Substitutions in a minibinder against ribonuclease VapC

The target is the ribonuclease VapC from Actinomycetes, and the binder is a 90-residue helical miniprotein.

Target sequence: MIVVDASALVEWMTDAAGRSDDVAVLLARDAHWVATEHLLVEAMSAFRGLWLGGGLDDAQFDELARRLASYELDVWPTRPLLPRIRELAHNATTYDAAYIALAEEVGAPLVTTDAKLAAVPGIRCTILGP

Starting binder sequence: MTIEEYMQTQEGKDALRDMINAGLARADAGEDPETVAEELLDELIEYFQLRPSNHMTFHRLFASVMAEYPPEDEFIKVLARVVLDFLAKQ

Modelled complex:
Amino acid sequence: MIVVDASALVEWMTDAAGRSDDVAVLLARDAHWVATEHLLVEAMSAFRGLWLGGGLDDAQFDELARRLASYELDVWPTRPLLPRIRELAHNATTYDAAYIALAEEVGAPLVTTDAKLAAVPGIRCTILGP
Amino acid sequence: MTIEEYMQTQEGKDALRDMINAGLARADAGEDPETVAEELLDELIEYFQLRPSNHMTFHRLFASVMAEYPPEDEFIKVLARVVLDFLAKQ
């Protein structure tokens, strides 16, 4: 069981930073991907940003959206996470705090490309990244 | 037994490990990791009769075996991407 954030999913799928292989090996080691309710929207927002910036053409964006829609994700509700998100508010963005809180709740590592999350004070989950 | 049931057996796990080890040995001998991984994927598709209806069962098997390998190995990283990209297609 691993929690996957949008940064990891997007990097694996797009190789935008040249780290797709490094993320893929972390994802390949566990077939049970746990997600927040907002993961898919956040990933689509990142694809749109790349597309607007010329990093993706129309066909590439269409293909990424189709692939994203096909993944089997174990989506957990946000409501139970809100107290922990509030506790993390001084040291993490709300989206990052939600991924951290979910990883803590399910007792699983968080797979992310954001190395700074490992330094967030008081987190109770393992951070895995390239 | 069905191929999906075979994927859940120790024999299916051992077969996958043997195929990955053969690919790893080719990469260690200096063959291009991308080419070896793509050829290995073709072998996996044929051996495990991979199709959209069983890709999740195979992913669970693949994950259980991939966890046995160092994630820093260049061939293991390339194999992971090549296989996951395939499983994501429909």
């Amino acid at each position: 069981m691993i929690v996957v954030d949008a940064s990891a999913l997007v990097e694996w799928m797009t190789d935008a930073a040249g780290r797709s292989d490094d993320v893929a090996v972390l994802l390949a080691r566990d077939a049970h991907w746990v997600a927040t309710e907002h993961l898919l929207v956040e990933a689509m927002s990142a694809f749109r940003g790349l597309w607007l910036g010329g990093g993706l053409d129309d066909a590439q964006f269409d293909e990424l959206a189709r692939r994203l829609a096909s993944y089997e994700l174990d989506v957990w509700p946000t409501r139970p996470l809100l107290p922990r998100i509030r506790e993390l508010a001084h040291n993490a963005t709300t989206y990052d705090a939600a991924y951290i809180a979910l990883a803590e709740e399910v007792g699983a590592p968080l797979v992310t490309t954001d190395a700074k999350l490992a330094a967030v004070p008081g987190i109770r989950c393992t951070i895995l990244g390239p | 037994m069905t191929i999906e049931e075979y994927m859940q057996t120790q024999e299916g796990k051992d077969a996958l490990r043997d195929m990955i080890n053969a690919g790893l040995a080719r990469a260690d001998a200096g063959e291009d990791p991308e080419t070896v991984a793509e050829e290995l994927l073709d072998e996996l598709i044929e051996y495990f009769q991979l199709r959209p209806s069983n890709h999740m069962t195979f992913h669970r098997l693949f994950a259980s075996v991939m966890a046995e390998y160092p994630p820093e190995d260049e061939f293991i990283k390339v194999l992971a991407r090549v296989v996951l990209d395939f499983l994501a297609k429909q």

The site centers on a target helix carrying Asp21, Asp22, Ala24, Val25, Leu27, Ala28 and Arg29, followed by a loop with Asp30 and Ala31. Nearby lie the target's aromatic Trp12, Trp33 and Tyr71. The binder meets this surface with helices 4 and 5 and the loop between them.

All structures and binding changes here come from computer modelling, not measurement. Each mutant is built on and compared with the template, the best design up to that point.

1. Model output for D73N/A88F: improved binding to the target. Binder residue 73, in the loop, makes no lasting target contact as either Asp or Asn. On helix 5, Ala88 touches the target's Trp12 and Tyr71, and Phe88 reaches Trp33 as well. Meanwhile, binder Asp85 loses its hydrogen bond to Trp12 and its salt bridge with Arg67. A ring settling among aromatic neighbors is a plausible source of the gain, although neither substitution is tested alone. This mutant becomes the template.

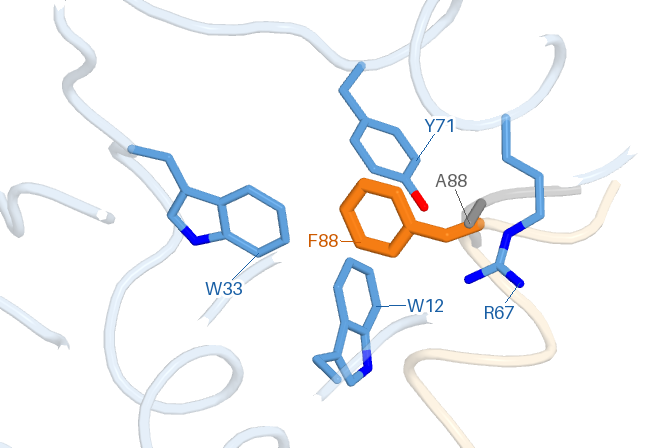
A88F beside target Trp12, Trp33, Arg67 and Tyr71, with the old side chain gray, the new one orange and the target's residues blue. Here and below, any dashes link polar atoms that lie close in one sampled model; some don't hold up in repeat predictions, and the text doesn't count them.

2. With A67Y, the binder appears in the model to bind the target less tightly. Ala67, on helix 4, forms a backbone hydrogen bond with the target's Arg29, whereas Tyr67 only rests against that residue. Binder Met66 also loses its backbone bond to Arg29, and Ala63 leaves target Ala31, though Phe62 gains contact with Ala28. The bulky ring probably trades well-placed hydrogen bonds for less useful packing. The template stays.

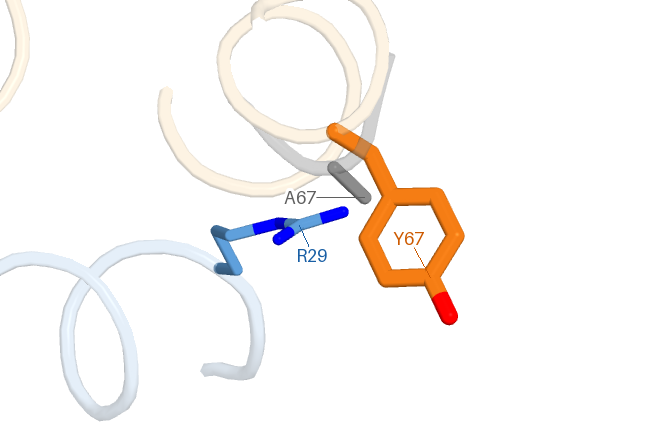
A67Y with target Arg29.

3. Following M56R, this binder is expected to bind about as tightly as the template. Met56, on helix 4, only grazes the target's Glu72, while Arg56 forms a salt bridge with it. Charge pairs at an interface's edge often add little, since water already solvates both partners well, and that may apply here. Met56 is retained.

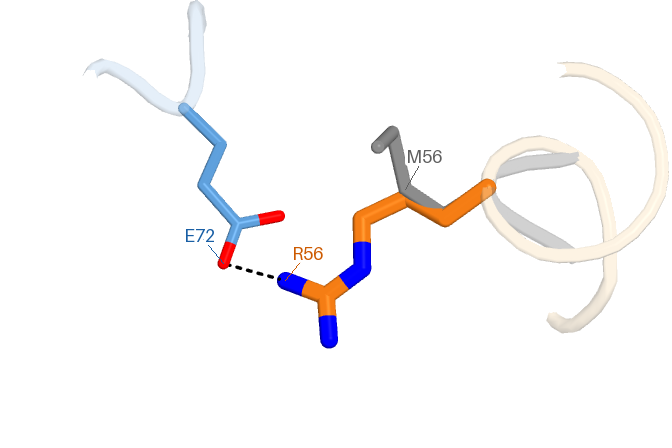
M56R with target Glu72.

4. Relative to the template, I76H seems in the model to leave complex formation essentially unaffected. Both Ile and His at this helix 5 position only brush the target's Val25, and an added contact between binder Phe62 and target Ala28 brings no evident benefit. Position 76 is probably too peripheral for the change in polarity to matter. The substitution is not kept.

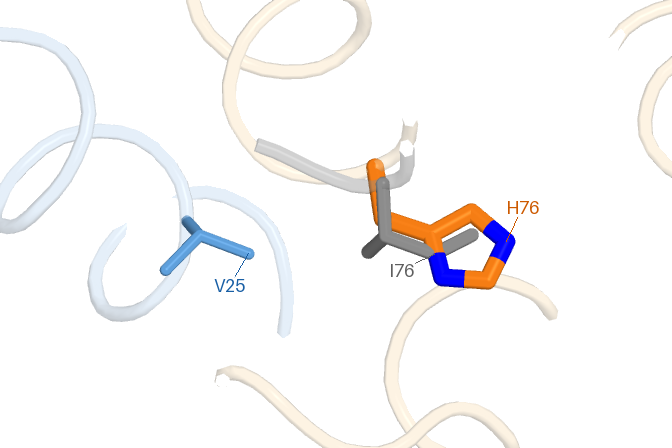
I76H with target Val25.

5. V78F/L84K vs. the template: predicted to be far weaker. Both positions are on helix 5. Val78 hardly meets the target's Asp21, but Leu84 sits in a hydrophobic patch formed by target Trp12, Ala24, Leu27 and Ala28. The mutant yields no reliable complex, so its contacts cannot be read. Burying a lysine charge in that patch would be costly, which makes L84K the likelier cause, though V78F may contribute. Both are dropped.

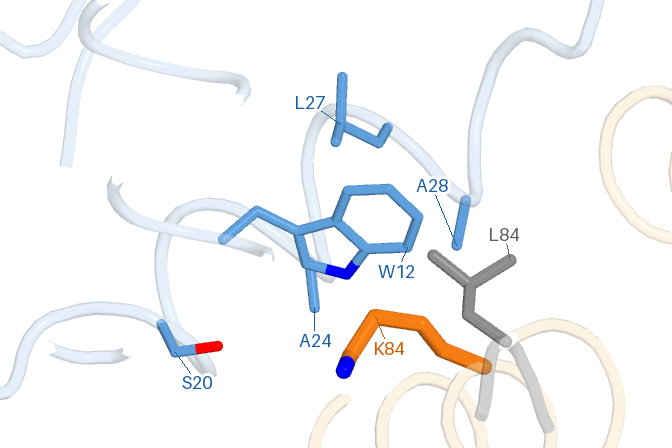
L84K with target Trp12, Ser20, Ala24, Leu27 and Ala28.

6. Model output for A63E/K77E: severely impaired binding, with no dependable placement on the target. In the template, Ala63 on helix 4 lies against the target's Arg29, Asp30 and Ala31. Lys77 on helix 5 touches Asp21 and Val25 and forms a salt bridge with Asp22. Each new glutamate would put negative charge near a target aspartate, and Glu63 would also need more room. This mutant cannot separate those effects, and it is discarded.

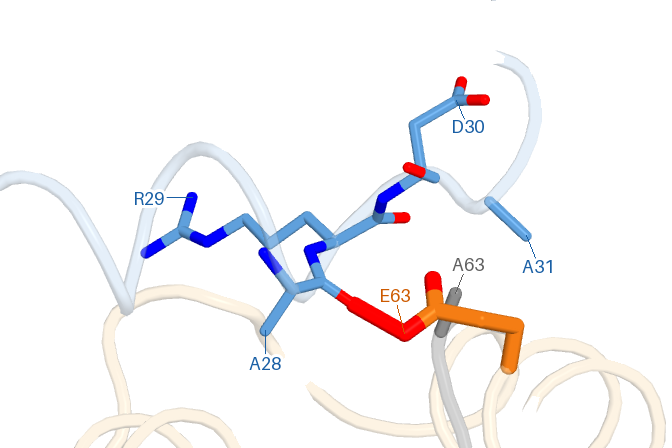
A63E with target Ala28, Arg29, Asp30 and Ala31.

7. With A63M, the binder is predicted to bind far less tightly. The model cannot settle on a bound arrangement, and this time position 63 alone is responsible. Methionine is uncharged and flexible, so the likely problem is size: the alanine methyl group appears to fill the available space against target Arg29, Asp30 and Ala31. Ala63 stays.

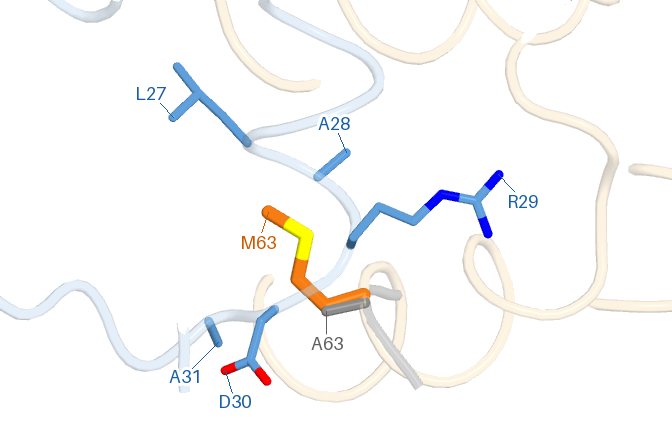
A63M with target Leu27, Ala28, Arg29, Asp30 and Ala31.

8. Following A63L/L84A, this binder is expected to bind much less tightly than the template. Again no trustworthy complex emerges. Leu63 would crowd the target's loop around Asp30, while Ala84 would withdraw most of the side chain that covers the patch by target Trp12. The substitutions lie at separate spots, so the shrinkage at one is unlikely to offset the growth at the other. Either could be damaging, and neither is kept.

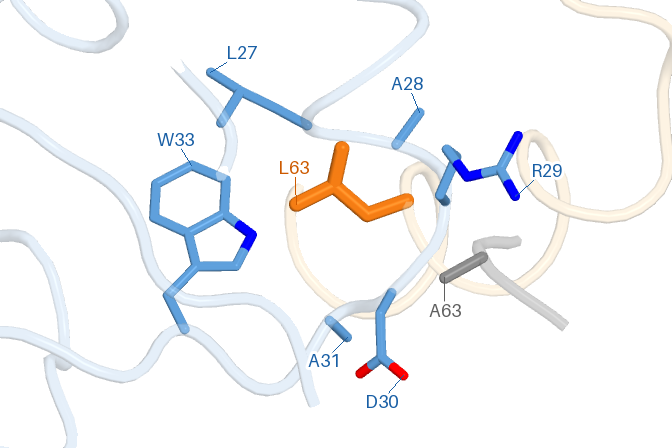
A63L with target Leu27, Ala28, Arg29, Asp30, Ala31 and Trp33.

9. Relative to the template, K77E is predicted to disfavor complex formation. Glu77 still touches the target's Val25, but it loses Asp21, and the salt bridge with Asp22 gives way to neighboring negative charges. Binder Pro71 also leaves Val25, while His59 gains a hydrogen bond to the backbone of target Leu27. Charge reversal is the natural explanation. The loss is milder than in mutant 6, suggesting that A63E added to the damage there. Lys77 stays.

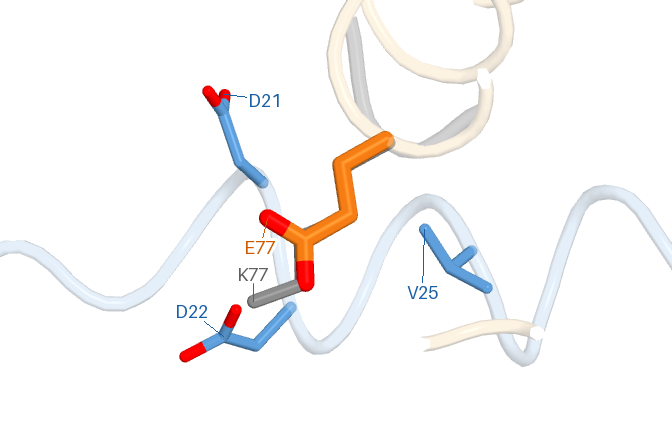
K77E with target Asp21, Asp22 and Val25.

10. A63Y vs. the template: far weaker in the prediction, with no credible bound structure. A tyrosine ring is much larger than the methyl group that nestles against target Arg29, Asp30 and Ala31. Acidic, aliphatic and aromatic replacements, alone or paired, have now all given this result, which points to lack of space as the shared cause. The template is unchanged.

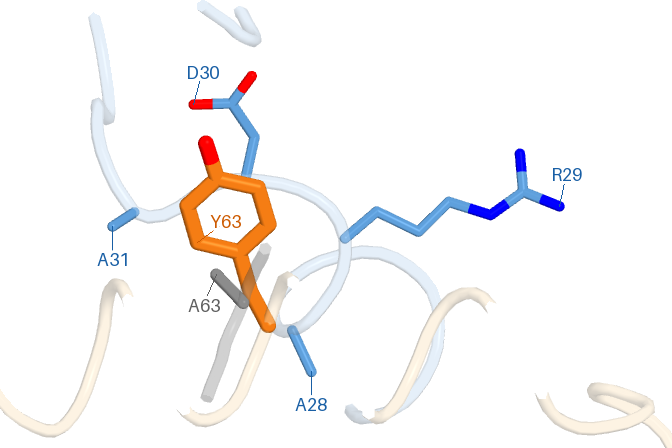
A63Y with target Ala28, Arg29, Asp30 and Ala31.

11. Model output for L84F: impaired binding to the target. Phe84 keeps leucine's contacts with target Trp12, Leu27 and Ala28 and reaches Trp33, but gives up Ala24. A new salt bridge between binder Arg60 and target Glu72 does not make up the difference. The flat ring probably fits this patch less well than leucine, even though both are hydrophobic. Leu84 is retained.

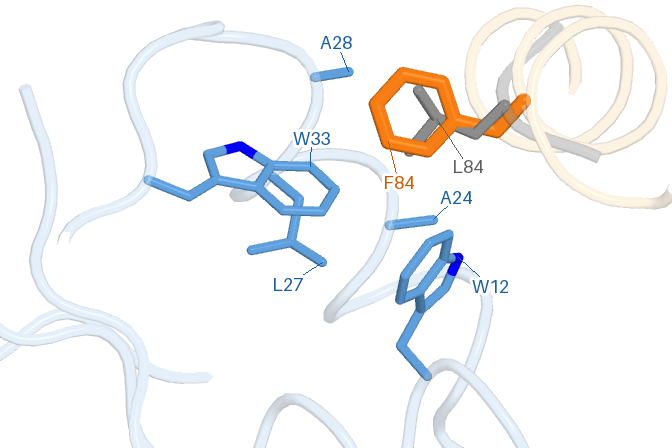
L84F with target Trp12, Ala24, Leu27, Ala28 and Trp33.

12. With H59I/M66D, the binder appears in the model to bind far less tightly, and its position on the target becomes uncertain. Both residues belong to helix 4, where His59 rests on the target's Ala31 and Trp33, and Met66 makes a backbone hydrogen bond to Arg29. Isoleucine would remove the ring beside Trp33, and aspartate, a poor helix former, might distort the backbone that meets Arg29. The blame cannot be divided, and both are dropped.

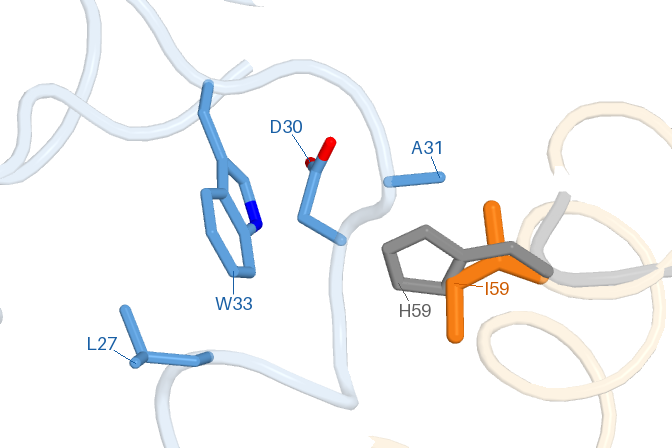
H59I with target Leu27, Asp30, Ala31 and Trp33.

13. Following L84I, this binder is expected to bind less tightly than the template. Ile84 holds on to target Trp12 and Ala28 but loses Ala24 and Leu27. Elsewhere, binder Ala63 leaves Ala31 and Pro71 leaves Val25, while His59 bonds to the Leu27 backbone and Phe62 meets Ala28. Isoleucine matches leucine in size but branches closer to the backbone, so shape seems to matter here, as it did with phenylalanine. Leu84 stays.

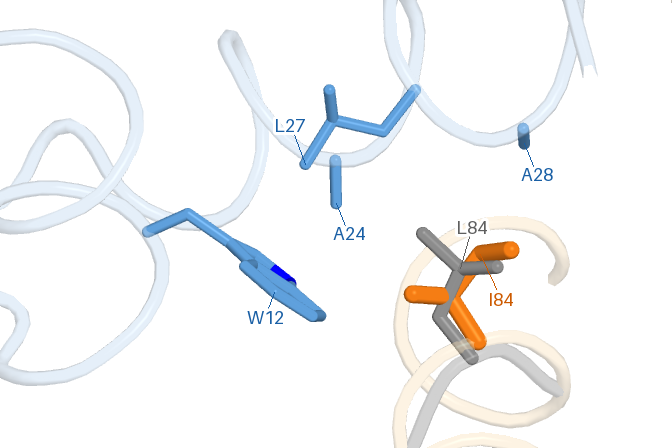
L84I with target Trp12, Ala24, Leu27 and Ala28.

14. Relative to the template, K77A seems in the model to disfavor complex formation. Ala77 only skims the target's Asp21 and Val25 and cannot pair with Asp22. Binder Arg60 gains a salt bridge with target Glu72, without rescuing the result. Since alanine introduces no repulsion, the lysine's charge, reach or both evidently contribute something of their own. Lys77 is retained.

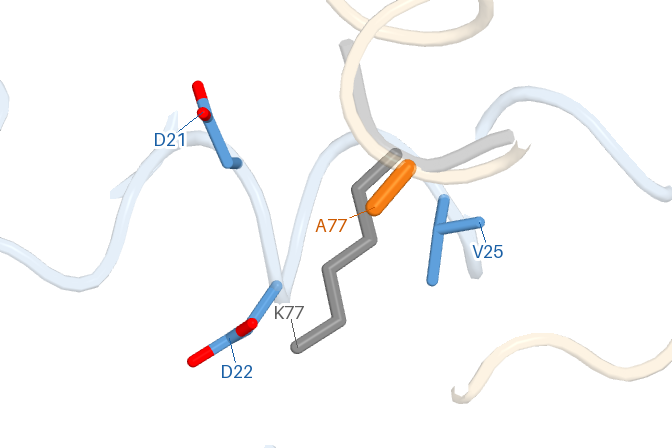
K77A with target Asp21, Asp22 and Val25.

15. R81K vs. the template: predicted to be stronger. Arg81, on helix 5, touches the target's Asp21 and forms a salt bridge with it. Lys81 gives up that bridge but hydrogen bonds to Ser20 and lies along Ser20, Asp21 and Ala24. The slimmer side chain may fit the target helix more closely while keeping a positive charge near an acidic region. This mutant becomes the template.

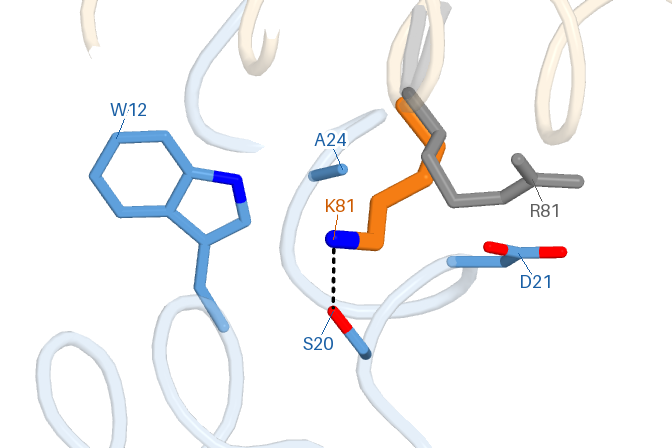
R81K with target Trp12, Ser20, Asp21 and Ala24.

16. Model output for F62W: impaired binding to the target. Either ring at this helix 4 position makes only marginal contact with the target's Ala28. The differences lie on helix 5, where binder Ala80 loses target Ala24 and Leu84 loses Ala28, although Asp85 regains its hydrogen bond to Trp12. The larger ring may nudge that helix out of its best position. Phe62 stays.

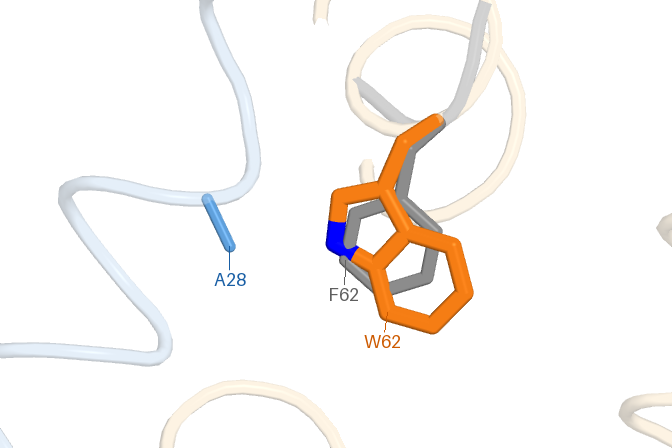
F62W with target Ala28.

The best design overall is mutant 15, carrying D73N/R81K/A88F. It is predicted to bind better than the starting design, and its interface is modelled with confidence.

Final binder sequence: MTIEEYMQTQEGKDALRDMINAGLARADAGEDPETVAEELLDELIEYFQLRPSNHMTFHRLFASVMAEYPPENEFIKVLAKVVLDFLFKQ

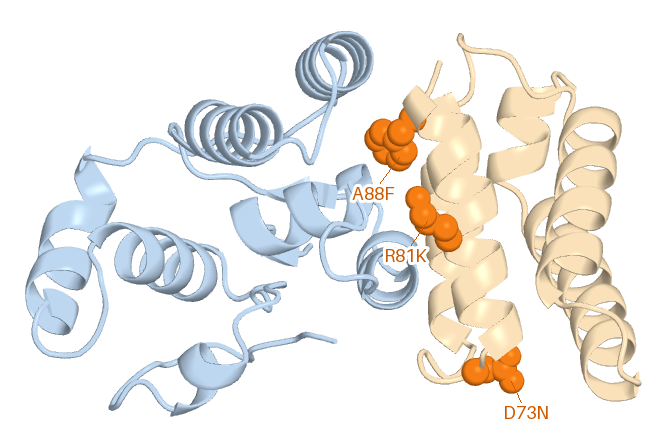
The whole final complex, with the target pale blue, the binder pale orange and the side chains that differ from the start shown as orange spheres.

The predictions favor a binder that fits this target closely. On helix 4, they favor a very small residue, alanine, at position 63 against target Arg29, Asp30 and Ala31. They also favor Ala67, with the backbone hydrogen bonds to Arg29 intact. His59 and Met66 are sensible to keep, though they were only changed together.

On helix 5, the predictions favor leucine at 84 for the patch formed by target Trp12, Ala24, Leu27 and Ala28, lysine at 77 beside Asp22, and lysine at 81 along Ser20, Asp21 and Ala24. Phe88 appears to suit the target's Trp12, Trp33 and Tyr71, although its predicted benefit is not separated from that of D73N.

The substitutions tried at peripheral positions 56 and 76 make little predicted difference. The models argue against added bulk at 62, 63 or 67, a differently shaped hydrophobic side chain at 84, and removing or reversing the positive charge at 77.